Reshaping a minibinder for emfourin, swap by swap

The surface this binder covers is a face of strands, together with the loops beside it, on the protealysin inhibitor emfourin from an unclassified Zunongwangia. The binder, a helical protein of 89 residues, lays its first and third helices against that surface. All structures and effects described here are computed, and none has been confirmed by experiment.

Target sequence: MKIHCAKSGGFMGRLQSCTLELDELNPSENEAFKEVVKKKDLRDENARDSFVYCFSFEENNIPKEINIEESLIQENMQAFIDKVNSKLT

Starting binder: MLNQVPPNMFRFREEFNKFKPEIKSIQREEEKVEKGQKDKKAIKRLLKKIKRLIKRIRRNMQNKRLKRMLIRLLKKWRRLAKARLRRLQ

Every swap is in the binder, and each candidate is built from the best design so far and compared with it.

The first candidate combines R13E, R68Q, L73R and W77E. Binder R13 and R68 sit near positive charges, target K2 and R43. Binder L73 rests on target G13, R14 and L15, and W77 hydrogen-bonds to the backbone of target M12 and G13. The predicted effect is strongly negative, and no reliable binding arrangement emerges. Replacing two hydrophobic side chains with charges may outweigh any relief from repulsion, though the swaps cannot be judged separately.

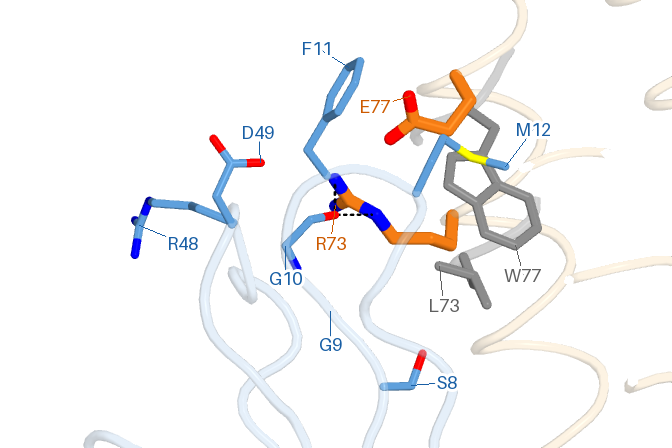
L73R and W77E near target G10, F11 and M12, with old side chains gray, new ones orange and target residues blue. In every panel, a dashed line is a polar contact in that particular model; the text goes by what most predictions agree on, which may be fewer bonds.

Next come M9L, F12L, K38M and M69F. Binder M9 touches target H4, F57 and E58, F12 lies on target H4, C54 and S56, and M69 covers target A6, S8, V52 and C54; K38 has no lasting contact. The set is predicted to destabilize the complex greatly. The binder shifts: L9 moves to target A6, L12 loses contact, and F69 meets target S8 and L15. All the new residues are hydrophobic, which suggests that shape matters as well as greasiness.

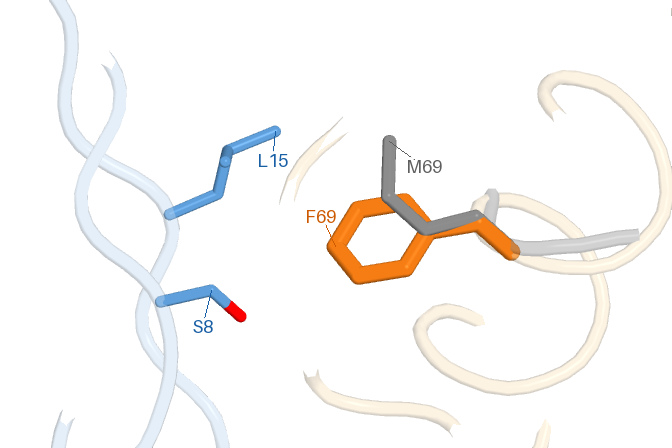
M69F with target S8 and L15, the old binder overlaid on the new arrangement.

Another candidate carries N8S, K24D, R72F and R79Y. Binder N8 touches target P63, K24 hydrogen-bonds to the backbone of target L15, and R79 sits near target R48. Binder R72 bonds to the backbone of target A47 and forms a salt bridge with target E69. Here the predicted effect is sharply negative, leaving the binder's placement uncertain. Phenylalanine cannot supply either bond made by R72, one possible cause among several.

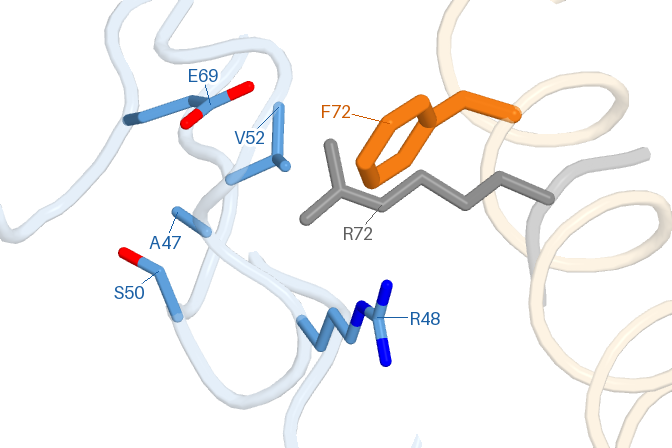
R72F among target A47, S50 and E69.

M9P alone changes the methionine that touches target H4, F57 and E58. It is predicted to stabilize the complex and joins the best design so far. The proline only grazes target P63, so its contacts do not explain the gain. Proline is often comfortable at the start of a helix, and it may steady this end of helix 1.

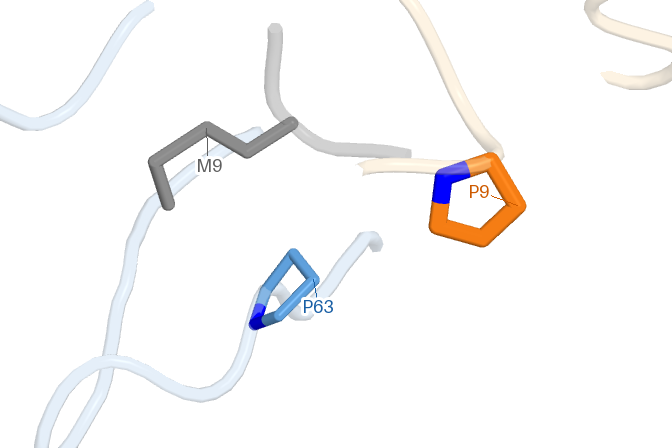
M9P beside target P63, the old binder overlaid on the new arrangement.

F16D and R72S alter the phenylalanine lying on target A6, L15 and S17 and the arginine bonded to target A47 and E69. The pair has a large negative predicted effect, with no dependable placement of the binder. Aspartate brings charge to a largely nonpolar patch, and serine is short and uncharged; either could be responsible.

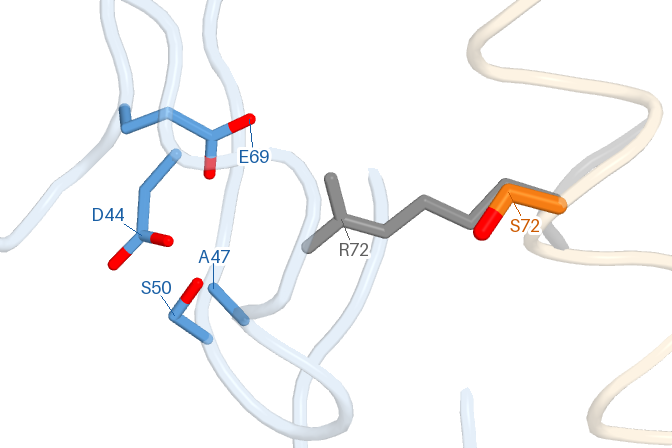
R72S near target D44, A47, S50 and E69, the variant overlaid on the earlier design's arrangement.

M69Q replaces the helix 3 methionine that now contacts target S8, V52 and C54. The swap is predicted to destabilize the complex. Glutamine just brushes target S8 and V52, and binder L73 loses target L15. The two side chains are similar in length, so the polar amide is probably a poor match for this patch.

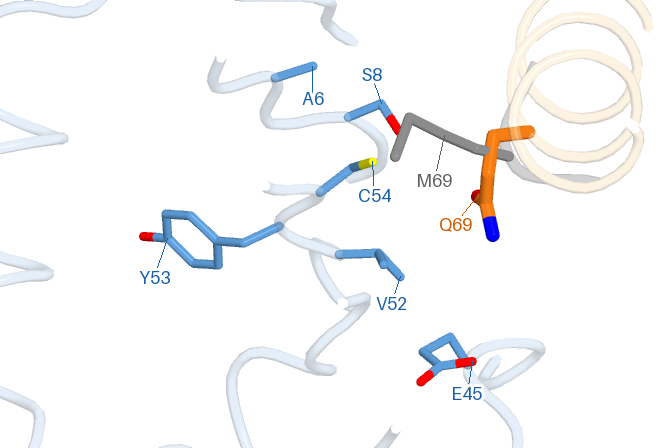
M69Q against target S8, V52 and C54.

With R79W, tryptophan takes the place of an arginine close to the like charge of target R48. The predicted effect is negative. Tryptophan finds no lasting partner, and the contacts offer no clear explanation. Removing an apparent repulsion does not guarantee a gain.

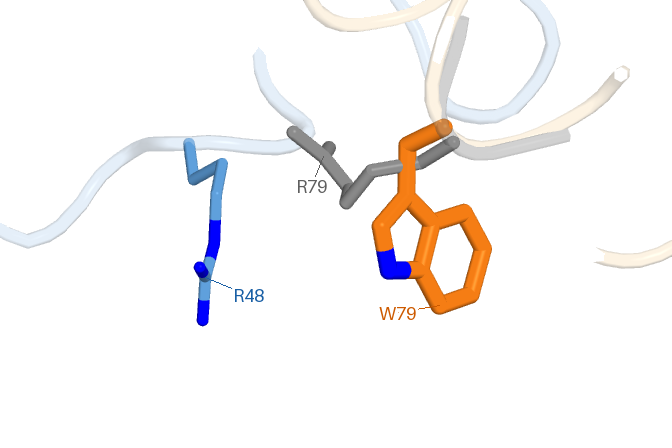
R79W near target R48.

N63Q lengthens a binder loop residue that hydrogen-bonds to target E65. The predicted effect is neutral, and the swap is not kept. Glutamine makes only faint contact, but binder R65 and L66 gain backbone hydrogen bonds with target E65, which may offset the lost bond.

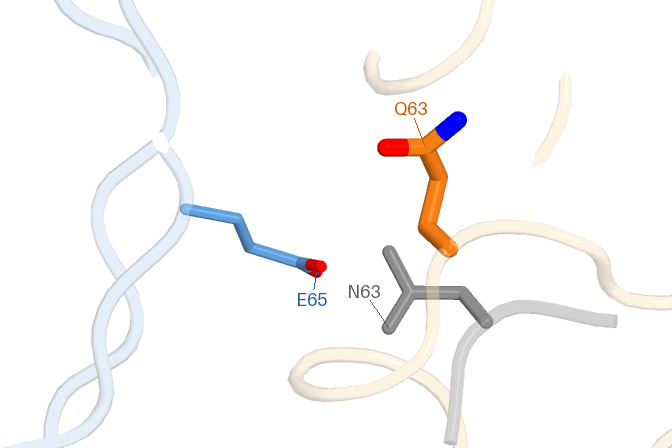
N63Q beside target E65.

F10E and Q27E both lie in helix 1. Binder F10 currently touches target P63, K64 and E65, while Q27 rests against target R14 and hydrogen-bonds to the backbone of target L15. Their joint predicted effect is positive, and both are carried forward. Binder E10 leaves the interface, E27 keeps the glutamine's contacts, and P9 gains target S56. A negative charge beside target R14 plausibly helps, but neither swap is tested alone.

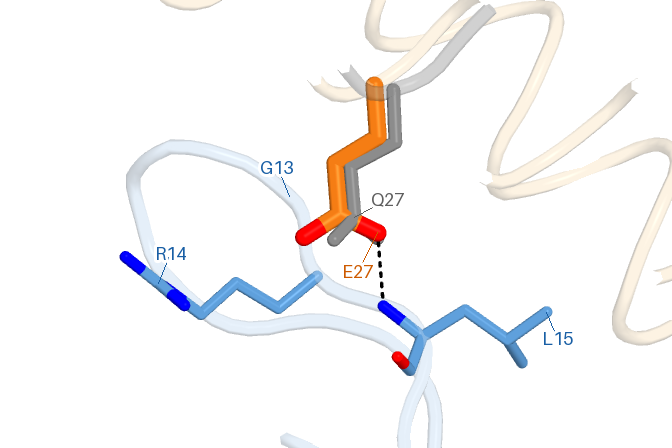
Q27E with target R14 and L15.

The following candidate brings together P7S, F16L, N63D and W77N. Binder P7 skims target P63 and E65, F16 covers target A6, L15 and S17, N63 bonds to target E65, and W77 bonds to the backbone of target M12 and G13. These swaps are predicted to destabilize the complex severely, and no trustworthy arrangement is found. Shrinking two aromatic residues may remove too much packing, and binder D63 could repel target E65.

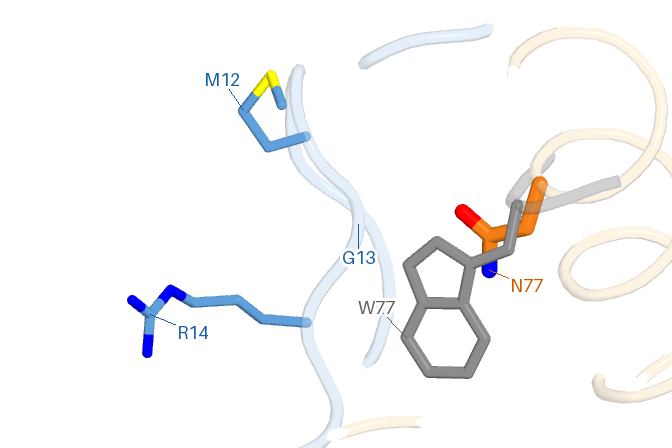
W77N near target M12, G13 and R14, the variant overlaid on the earlier design's arrangement.

M69Q returns in the updated design, where the methionine touches target A6, S8, V52, Y53 and C54. This time the predicted effect is strongly negative. Glutamine again only skims target S8 and V52, and binder F12 and R65 lose contacts with target E65. The methionine had a broader footprint here, so there may be more to lose.

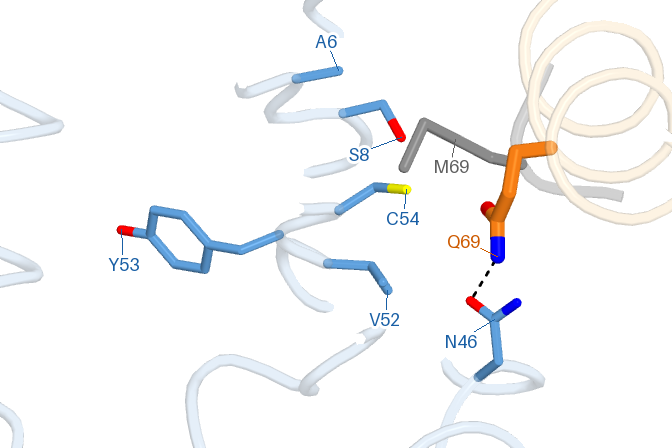
M69Q against target A6, S8, V52, Y53 and C54.

R13A is then paired with M69Q, changing the arginine against target H4 along with the same methionine. A large destabilization is predicted. Alanine still touches target H4, while glutamine shows the same sparse contact as before. M69Q alone is enough for a loss this large, so little can be concluded about R13A.

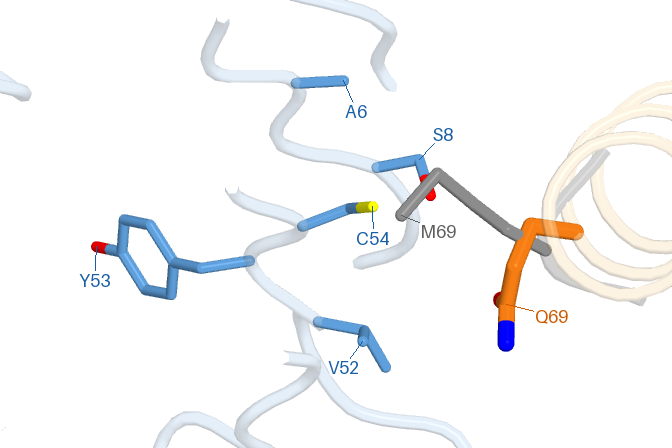
M69Q with target A6, S8, V52 and C54.

F12W, F16L, N63Q and K76H arrive together. Binder F12 touches target H4, C54, S56 and E65, F16 covers target A6, L15 and S17, and N63 bonds to target E65. Binder K76 bonds to the backbone of target G10 and F11 and pairs with target D49. The combination is predicted to stabilize the complex and becomes the best design so far.

The tryptophan extends to target C5 and A6 and hydrogen-bonds to target E65, while the smaller leucine gives up A6 and only brushes target L15 and S17. Binder H76 retains just the bond to target F11. Binder Q63 grazes target E65, which gains backbone hydrogen bonds with binder K64, R65 and L66. The larger ring may be using room the leucine frees, but the credit belongs to the whole set.

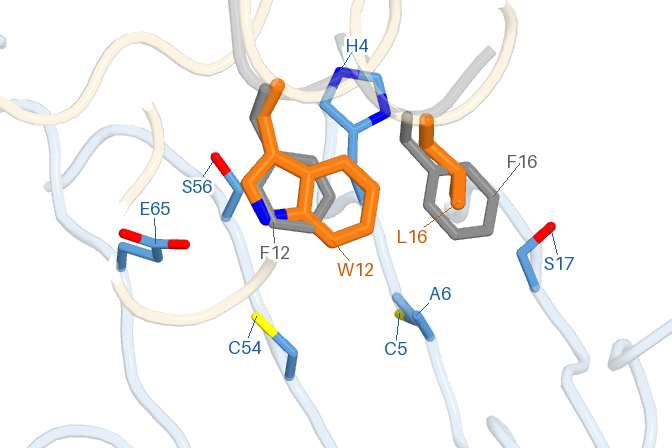
F12W and F16L over target H4, C5, A6, S17, C54, S56 and E65.

R79F replaces an arginine that now lies against target R48 and forms a salt bridge with target D49. Its predicted effect is negative. Phenylalanine keeps the R48 contact but cannot make the bridge. Since tryptophan also fared worse, this charged neighborhood seems to suit arginine better than an aromatic ring.

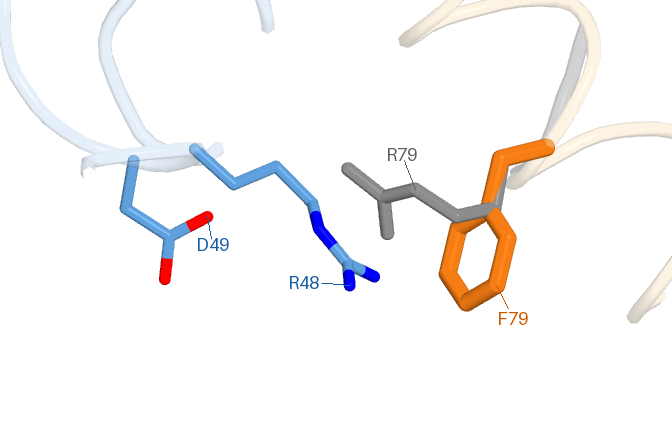
R79F beside target R48 and D49.

P9M, R72M, L73P and R79H form the next candidate. Binder P9 touches target S56, F57 and P63, L73 rests on target G13 and L15, and R79 pairs with target D49. Binder R72 forms salt bridges with target D44 and E69 and hydrogen bonds with target A47 and S50. The complex is predicted to be heavily destabilized, and the binder cannot be placed reliably. Proline within helix 3 is likely to distort it, and methionine cannot sustain the polar network of R72.

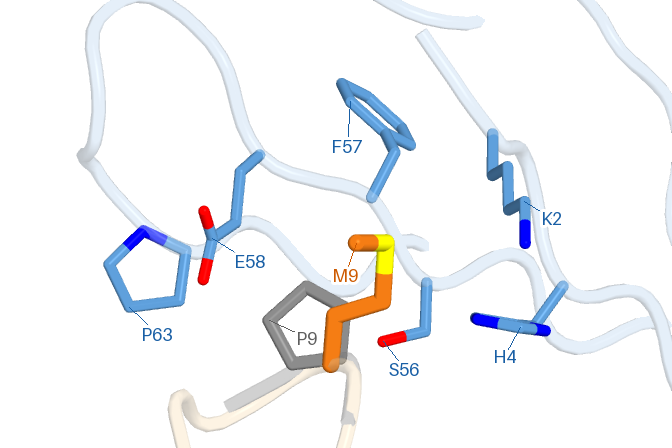
P9M near target H4, S56, F57, E58 and P63.

In N8D with E27K, one swap changes a loop residue that grazes target S56. The other reverses the charge of a glutamate that now forms a salt bridge with target R14 and bonds to the backbone of target L15. The predicted effect is negative. Lysine stays against target R14 but loses both bonds, D8 brushes target P63, and binder P7 loses its contacts. The charge reversal is a likely contributor, although N8D may share the blame.

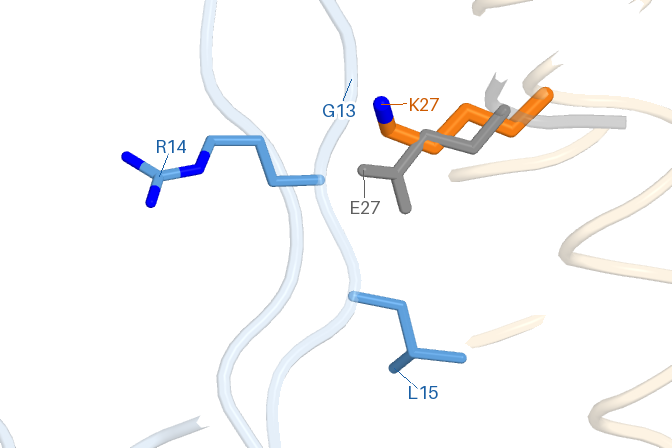
E27K with target R14 and L15.

R72N and L73A shorten the arginine tied to target D44, A47, S50 and E69 and the leucine on target G13 and L15. Together they are predicted to destabilize the complex substantially. Asparagine holds no lasting contact, and alanine only skims target S8 and G9. Both are probably too short to reach the old partners.

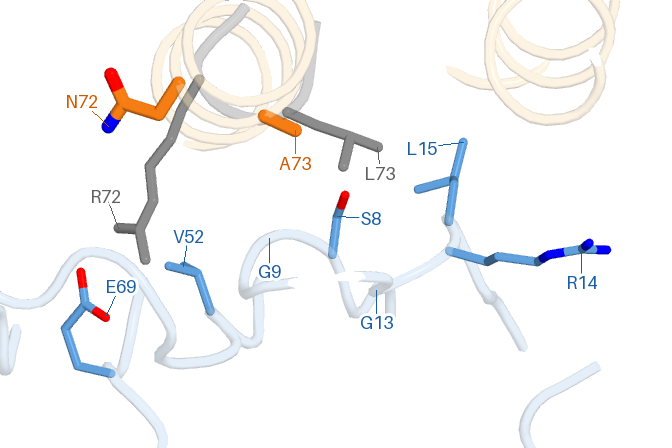
R72N and L73A near target S8, G9, G13, L15 and E69.

The best design overall carries M9P, F10E, F12W, F16L, Q27E, N63Q and K76H. Its interface is modelled with confidence, and its complex is predicted to be far more stable than the starting one.

Final binder: MLNQVPPNPERWREELNKFKPEIKSIEREEEKVEKGQKDKKAIKRLLKKIKRLIKRIRRNMQQKRLKRMLIRLLKHWRRLAKARLRRLQ

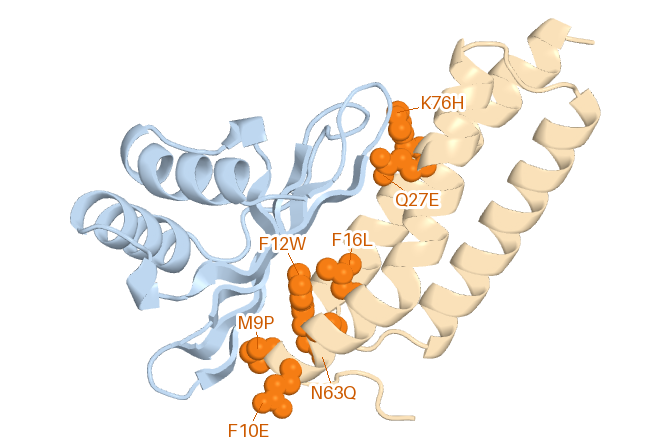
The final complex, with the target pale blue, the binder pale orange and the side chains that differ from the start as orange spheres.

On this target, the predictions favor hydrophobic coverage of the strands with polar partners around it. Single swaps give the firmest preferences: methionine over glutamine at binder position 69, on target A6, S8, V52 and C54; proline over methionine at 9; and arginine over aromatic rings at 79, near target R48 and D49.

Combined swaps give more tentative support to tryptophan at binder position 12, alongside leucine at 16, and to glutamate at 27 facing target R14. They also favor keeping binder R72 in reach of target D44 and E69, L73 on target G13 and L15, and W77 against the backbone of target M12. The predictions argue against putting charges in place of these hydrophobic contacts, shortening the side chains at 72 and 73, introducing proline inside helix 3, or setting a positive charge opposite target R14.